# Mutating a minibinder against a metallophosphoesterase

Our target is a metallophosphoesterase from Erysipelotrichales, possibly just one domain of it.

Target sequence: MIYVMSDIHGMYDKYIEMMDLIDLKENDTLYVLGDIVDRGNGSMKILKDMMKRPNVFGIFGNHELMMADCFNIITQEITNELLDNFDEEALMKLSDWMNNGAFQTIQEFKKLSKEEQKDIIEYLMEFTAYEEVTVNGKDYLLVHAGLGDFSEEKSLMNMM

Starting minibinder: MSAEALARAVLLANGDPDRLELRGVFRRESDDRVFAAIYRYDEERAYFFVIEPDGSYRQISRKEYGRARLQ

Modelled complex:
Amino acid sequence: MIYVMSDIHGMYDKYIEMMDLIDLKENDTLYVLGDIVDRGNGSMKILKDMMKRPNVFGIFGNHELMMADCFNIITQEITNELLDNFDEEALMKLSDWMNNGAFQTIQEFKKLSKEEQKDIIEYLMEFTAYEEVTVNGKDYLLVHAGLGDFSEEKSLMNMM
Amino acid sequence: MSAEALARAVLLANGDPDRLELRGVFRRESDDRVFAAIYRYDEERAYFFVIEPDGSYRQISRKEYGRARLQ
Repeated sequence: MIYVMSDIHGMYDKYIEMMDLIDLKENDTLYVLGDIVDRGNGSMKILKDMMKRPNVFGIFGNHELMMADCFNIITQEITNELLDNFDEEALMKLSDWMNNGAFQTIQEFKKLSKEEQKDIIEYLMEFTAYEEVTVNGKDYLLVHAGLGDFSEEKSLMNMM
Repeated sequence: MSAEALARAVLLANGDPDRLELRGVFRRESDDRVFAAIYRYDEERAYFFVIEPDGSYRQISRKEYGRARLQ
């Protein structure tokens, strides 16, 4: 069985509740269609649980892209020297992400060890922009916008 | 040899079986390759492998493992 999940936004308890309802088996596959991080206070807990499961895969949403654009700055201690030496574009990206609910995500990320931070970054860098799947002989395109943008007949051949 | 037996052989070749767990295995019918997900408890992280029909193997990314599951 292939499952899709979206709109988690750091809600760890909701994520676990949904995982319990799905009861994901070894031969099942779960795609999480982005917007895992930000707003809620469990973004890192969700990512760490997903990392433990070999049949759970992430697709980039806007929030994961915003976080990824800020990896270089959030892995460092914020000092006056950092702020003076970091380029203006990078600081603008951080500001935009902060306006989109990043506070809890950054707070959680900063509590991780350096090794854990590295593991989270490597995991997010393996997220994909889309995935193509075949179910009952029919082809589908999984993307952050979900399945609603494409008809069954448009899902594979004409999006490339 | 079964896909599980091959994957367990790779697990044993990669460390202490008390610190490792086989968390996924499947055989791809197109080329008879076996794919394995092996969890390392001390790192709290899964690692992924492809195993050739001749028994040789190499580490692969989670992305490669996920793409192979679709085939």

Every structure and outcome you will meet here is a computed prediction, with no laboratory measurement of affinity behind it.

## 1. Position 70

We begin in the binder's second helix, changing leucine 70 to lysine, and predicted affinity increases sharply. The leucine rests against the target's Val133. The lysine instead forms a salt bridge with target Glu131 and a hydrogen bond to the backbone of Glu132, while the backbone of binder Arg62 gains a hydrogen bond to target Glu126. A long, positive side chain seems to suit this acidic strand. This mutant becomes our working design.

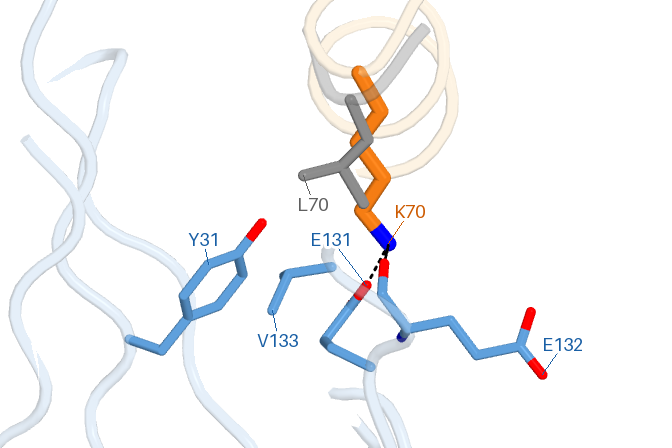
Leucine 70 to lysine beside target Glu131, Glu132 and Val133, with the old side chain gray, the new one orange and target residues blue. These views use one predicted model apiece and draw its polar contacts as dashes; the text goes by what most predictions agree on, which may be fewer bonds.

## 2. Position 44

Now take glutamate 44 to methionine, on the binder's third strand. We expect a much weaker binder. The glutamate only grazes the target's Lys48 and Lys52, and the mutant cannot be placed on the target with confidence, so we have no new contacts to interpret. Perhaps a hydrophobic group is a poor neighbor for those lysines. We keep the glutamate.

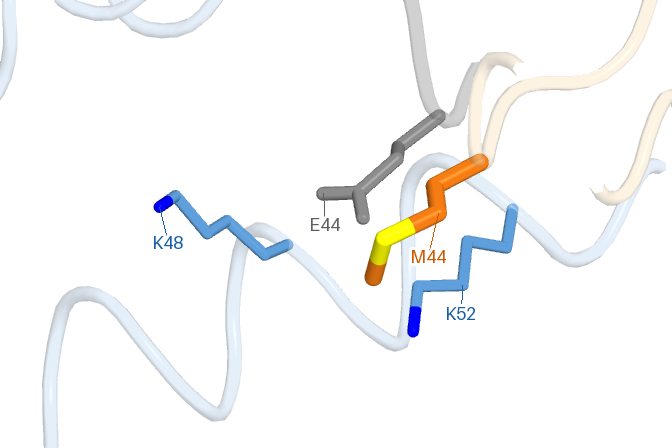
Glutamate 44 to methionine, with target Lys48 and Lys52.

## 3. Position 23

On the first strand, arginine 23 to glutamate is expected to hurt. The arginine hydrogen-bonds to the backbone of target Lys52 and lies against Pro54. Glutamate keeps the proline contact but loses the bond, and binder Tyr65 also slips off Pro54. A likely reason is that a backbone carbonyl needs a hydrogen-bond donor, which a carboxylate cannot supply. Arg23 stays.

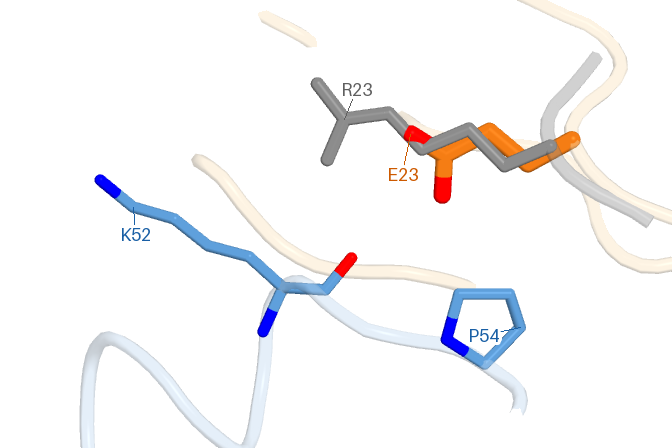
Arginine 23 to glutamate, near target Lys52 and Pro54.

## 4. Position 70

What about lysine 70 to serine? Predicted affinity decreases steeply. The salt bridge to target Glu131 and the bond to the Glu132 backbone disappear, and the serine finds no lasting partner. Binder Arg62 also loses its backbone bond to target Glu126. Polarity alone is apparently not enough without reach and charge, so we hold on to the lysine.

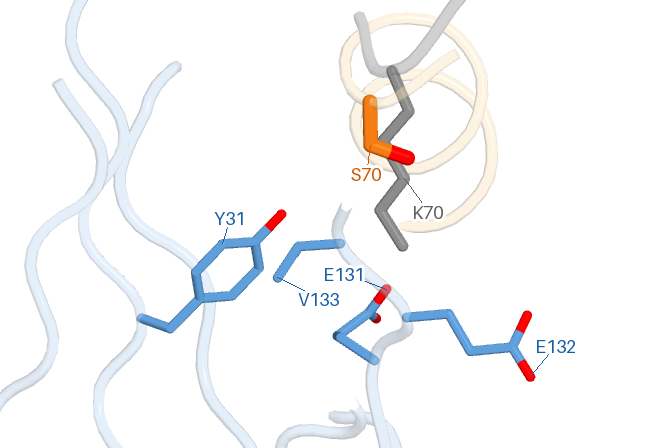
Lysine 70 to serine, with target Tyr31, Glu131, Glu132 and Val133.

## 5. Positions 63 and 70

Here we have lysine 63 to arginine together with lysine 70 to leucine, both in the second helix. The mutant is expected to be a weaker binder. Lys63 simply lies against target Glu126 and Thr128, whereas Arg63 hydrogen-bonds to the backbones of Met125 and Phe127 and, through its own backbone, to Glu126. Leu70, however, gives up the lysine's bonds and only brushes the target, leaving binder Arg67 to pair with Glu131.

Given our first mutant, the leucine is the likelier culprit. Neither mutation is kept.

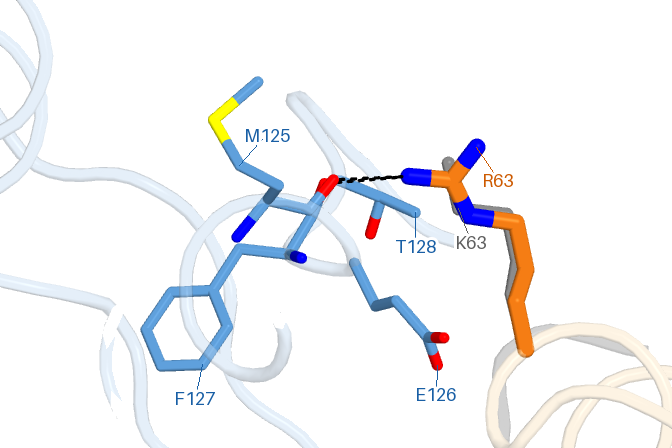
Lysine 63 to arginine, beside target Met125, Glu126, Phe127 and Thr128.

## 6. Positions 46 and 63

This mutant combines alanine 46 to valine with lysine 63 to arginine, and predicted affinity increases. On the third strand, the alanine's backbone bond with target Met51 gives way to valine packing against Lys52. Arg63 keeps the lysine's packing and adds hydrogen bonds along the target backbone from Met125 to Phe127. Its own backbone bonds to Glu126, as that of binder Arg62 lets go.

Arginine's broad guanidinium group is well suited to gathering carbonyls, but we cannot divide the credit between the mutations. Both enter the working design.

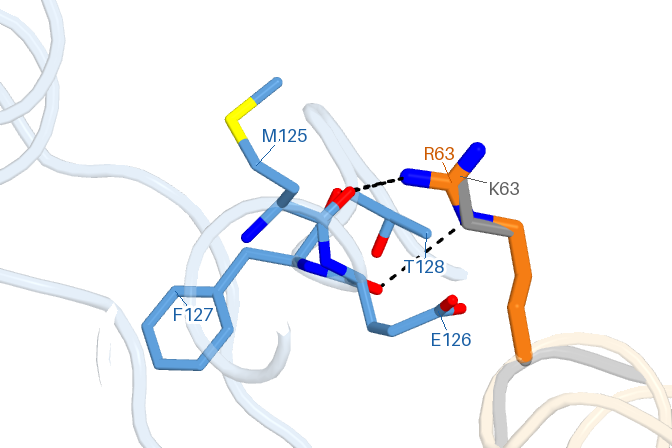
Lysine 63 to arginine, with the target stretch from Met125 to Thr128.

## 7. Position 70

With lysine 70 to glutamate, we expect a far weaker binder. The glutamate finds a hydrogen bond to target Tyr31, but it loses the lysine's bonds and puts a negative charge next to Glu131. Binder Arg63 also loses its backbone bond to Glu126, and binder Arg69 comes off Phe57. Repulsion in place of a salt bridge plausibly unsettles the helix's contacts. Lys70 remains.

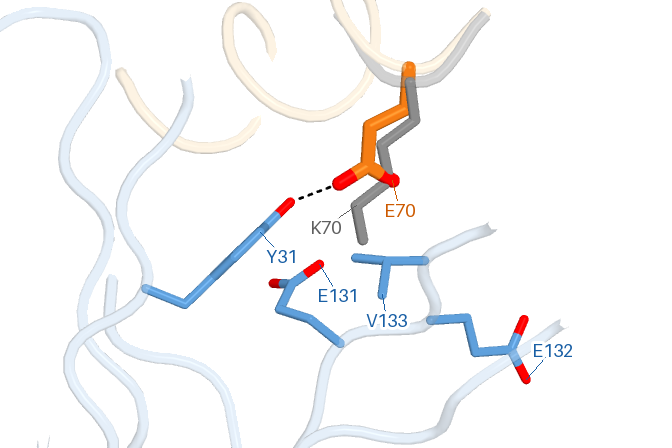
Lysine 70 to glutamate, among target Tyr31, Glu131, Glu132 and Val133.

## 8. Position 44

Next, glutamate 44 to glutamine leaves predicted affinity about where it was. The glutamine settles against target Lys52, which the glutamate only skims, but to no evident benefit. So the negative charge looks dispensable. Set beside the methionine result, this suggests that staying polar matters more. The working design is unchanged.

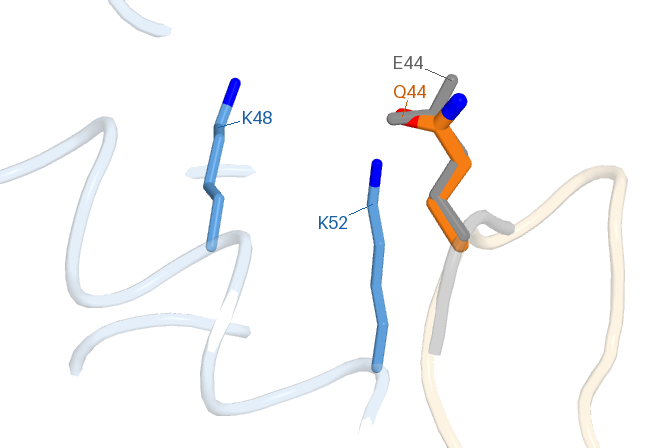
Glutamate 44 to glutamine, near target Lys48 and Lys52.

## 9. Positions 56 and 63

Serine 56 to threonine, paired with arginine 63 to tyrosine, is expected to hurt badly. Position 56, on the fourth strand, has no persistent target contact either way. Tyr63 lies against target Thr128 but makes none of the arginine's hydrogen bonds, and binder Arg69 loses its hold on Phe57. The missing bonds are the natural explanation, though the threonine is not tested alone. We discard both.

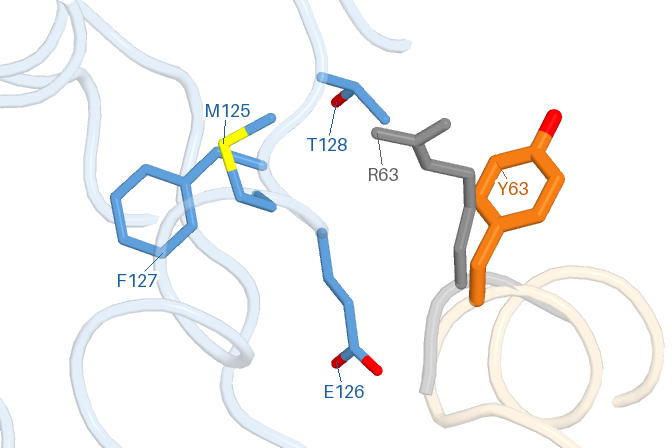
Arginine 63 to tyrosine, with target Met125, Glu126, Phe127 and Thr128.

## 10. Positions 65 and 69

Consider tyrosine 65 to isoleucine and arginine 69 to leucine, both in the second helix. Predicted affinity decreases. Tyr65 sits against target Pro54, while the isoleucine turns to Phe57. Leu69 still touches Phe57, but cannot make the arginine's hydrogen bonds to Thr29 and the Asp28 backbone. Binder Arg63 also loses its backbone bond to Glu126, and binder Glu44 comes close to the like-charged target Glu116.

Hydrophobic contact with Phe57 seems a poor exchange for all that, and we leave the pair behind.

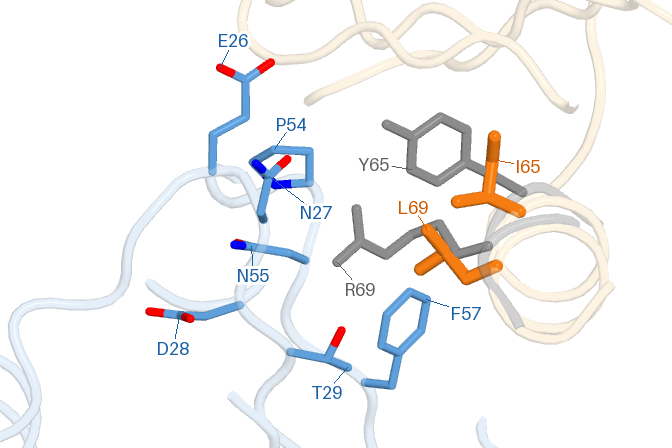
Tyrosine 65 to isoleucine and arginine 69 to leucine, with target Asp28, Thr29, Pro54 and Phe57.

## 11. Positions 44 and 46

Back on the third strand, glutamate 44 to isoleucine with valine 46 to alanine is expected to give a much weaker binder. Where the glutamate hardly makes contact, the isoleucine presses against target Lys48, Met51, Glu116, Asp119 and Ile120. Meanwhile, Ala46 loses the valine's packing on Lys52 and only grazes Met51, and binder Val25 loses its backbone bond to target Glu26.

Notice that more contact need not help. Covering charged residues with a hydrophobic group may be costly, as may shrinking position 46. We adopt neither mutation.

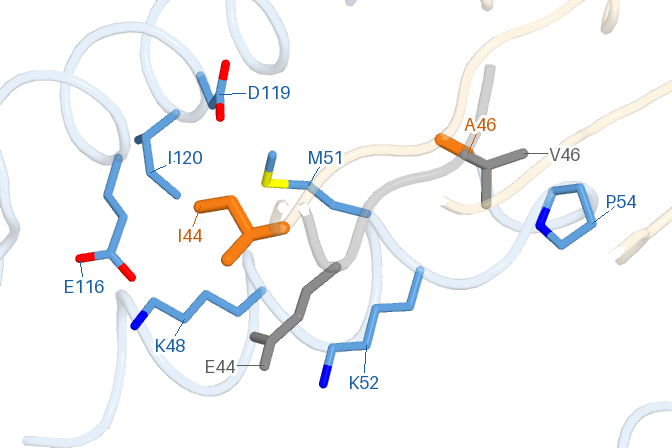
Glutamate 44 to isoleucine and valine 46 to alanine, with target Lys48, Met51, Lys52, Glu116, Asp119 and Ile120.

## 12. Positions 9 and 47

Now we have alanine 9 to glutamate in the first helix, and tyrosine 47 to phenylalanine on the third strand. This mutant is expected to be a stronger binder. Neither position holds a steady contact with the target, before or after, but the residues just ahead of 47 gain some. Binder Arg45 packs against target Met51, and binder Val46 forms a backbone-to-backbone bond with Met51 and touches Arg53.

The strand may be seated better, though the contacts do not tell us how, or through which mutation. Both join the working design.

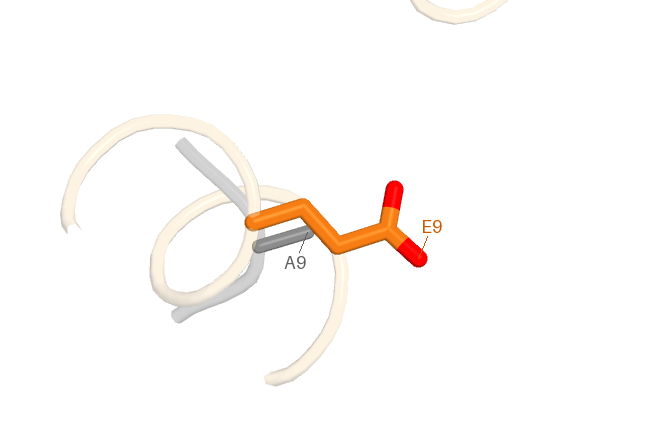
Alanine 9 to glutamate, with no target residue close enough to be drawn.

## 13. Positions 23 and 48

For arginine 23 to tryptophan plus phenylalanine 48 to leucine, predicted affinity decreases greatly. The tryptophan lies against target Lys52 and Pro54 without the arginine's hydrogen bond. Leu48, on the third strand, scarcely reaches the Pro54 that the phenylalanine packs against. Binder Arg45 loses its salt bridge to Glu122, and binder Val46 its Met51 bond and Arg53 contact, although binder Arg69 picks up Asn55.

Aromatic rings pack well against proline, so losing Phe48 may compound the missing bond. Both original residues stay.

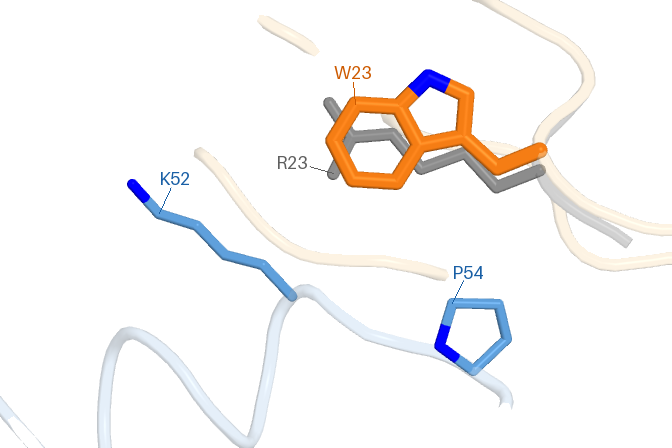
Arginine 23 to tryptophan, beside target Lys52 and Pro54.

## 14. Positions 23 and 39

Arginine 23 to glutamate, this time with tyrosine 39 to alanine, is expected to hurt severely. Glu23 again touches target Pro54 but lacks the bond to the Lys52 backbone. On the second strand, Tyr39 packs against that same lysine, and alanine falls short of it. Binder Arg45 and Val46 lose their contacts with Met51, and Val46 leaves Arg53.

The penalty exceeds what we saw for Glu23 alone, hinting that the tyrosine matters too, though the working design has changed since then. We keep neither mutation.

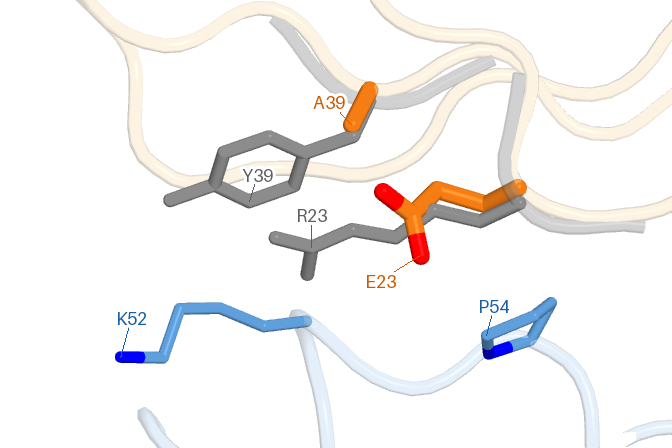
Arginine 23 to glutamate and tyrosine 39 to alanine, with target Lys52 and Pro54.

## 15. Positions 10 and 42

Valine 10 to alanine and aspartate 42 to proline together make no clear difference to predicted affinity. One lies in the first helix and the other in a loop, and neither engages the target in either form. Binder Glu44 gains a salt bridge to target Lys52, without apparent reward. We stay with the working design.

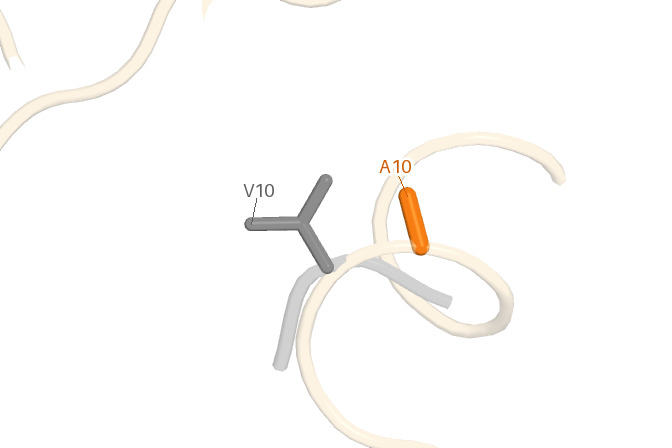
Valine 10 to alanine, with no target residue near enough to appear.

## 16. Positions 46 and 63

Take valine 46 to proline along with arginine 63 to lysine, and we expect a far weaker binder. Proline, which has no backbone NH and fits strands poorly, loses the bond with target Met51. Of the valine's packing from Lys52 to Pro54, only Lys52 remains. Lys63 still touches target Glu126 but loses the arginine's hydrogen bonds.

Binder Glu44 pairs with Lys52 and binder Arg62 touches Met51, evidently without compensating. Either mutation could be responsible, and both are dropped.

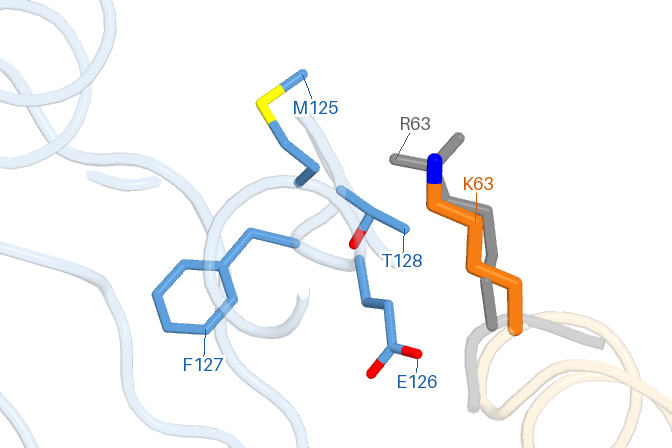
Arginine 63 to lysine, next to target Met125, Glu126, Phe127 and Thr128.

## 17. Positions 43 and 70

When we combine glutamate 43 to aspartate with lysine 70 to leucine, predicted affinity decreases. The loop residue 43 goes from no regular contact to just brushing target Asp119. Leu70 returns to target Val133, giving up the bonds to Glu131 and Glu132, and binder Arg45 comes off Met51. Our other mutants at 70 point to the lost lysine as the probable cause. The working design stands.

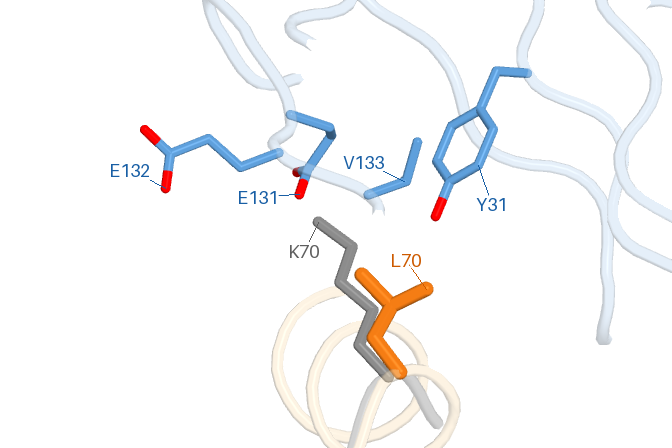
Lysine 70 to leucine, with target Tyr31, Glu131, Glu132 and Val133.

## 18. Position 59

Glutamine 59 to glutamate is expected neither to help nor to hurt. This position on the fourth strand has no stable target contact with either residue, so the added charge presumably has little to act on. We retain the glutamine.

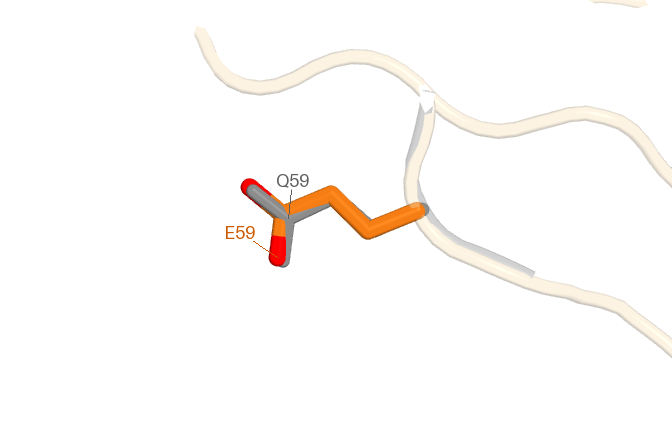
Glutamine 59 to glutamate, with no target residue within drawing range.

## 19. Position 43

With glutamate 43 to glutamine, predicted affinity is essentially unchanged. The glutamate has no settled contact, and the glutamine only skims target Glu115 and Asp119. You might expect removing a negative charge near those acids to pay off, but this loop position seems too peripheral. We keep the glutamate.

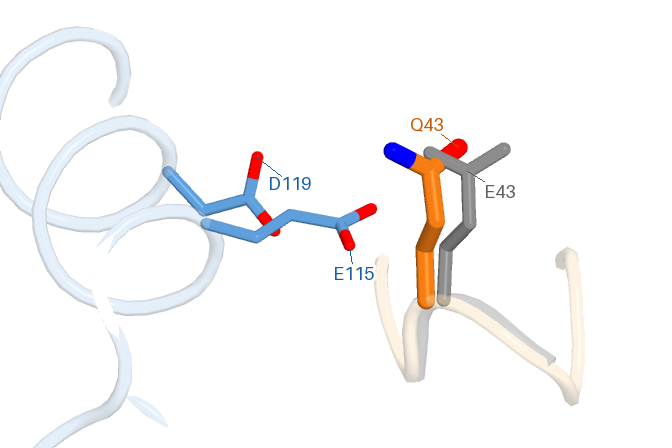
Glutamate 43 to glutamine, near target Glu115 and Asp119.

## What this target wants

Our best design is mutant 12, carrying alanine 9 to glutamate, alanine 46 to valine, tyrosine 47 to phenylalanine, lysine 63 to arginine and leucine 70 to lysine. It is expected to be a much stronger binder than the start, and its interface is modelled with confidence.

Final sequence: MSAEALAREVLLANGDPDRLELRGVFRRESDDRVFAAIYRYDEERVFFFVIEPDGSYRQISRREYGRARKQ

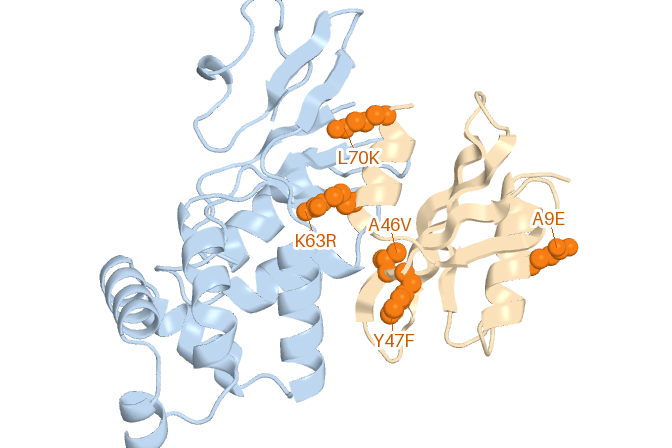
The whole final complex, with the target pale blue, the binder pale orange and the side chains that differ from the start as orange spheres.

So what do the predictions favor? First, long, positive side chains that meet the target's acids and exposed backbone. The clearest case is binder Lys70 at target Glu131, preferred over leucine, serine and glutamate. Arg23 bonds to the target backbone at Lys52, Arg63 along Met125 to Phe127, and Arg69 at Asp28, although 63 and 69 change only in pairs. Binder Arg62, bonding to the backbones of Met51, Arg53 and Val56, and Arg45, pairing with Asp119 and Glu122, fit the pattern but are never mutated.

Second, they favor close packing around target Lys52 and Pro54. The binder supplies aromatic rings at 39, 48 and 65, plus Ala37 and a valine at 46 whose backbone bonds with target Met51. Here too, the evidence comes from paired mutations or contacts alone.

Finally, the predictions argue against acids at binder positions 23 and 70, hydrophobic residues at 44, probably proline at 46, and trading hydrogen bonds for bulk. Positions 10, 42, 43 and 59 tolerate the changes tried, while the pair at 9 and 47 reminds us that residues without target contacts can still shift predicted affinity.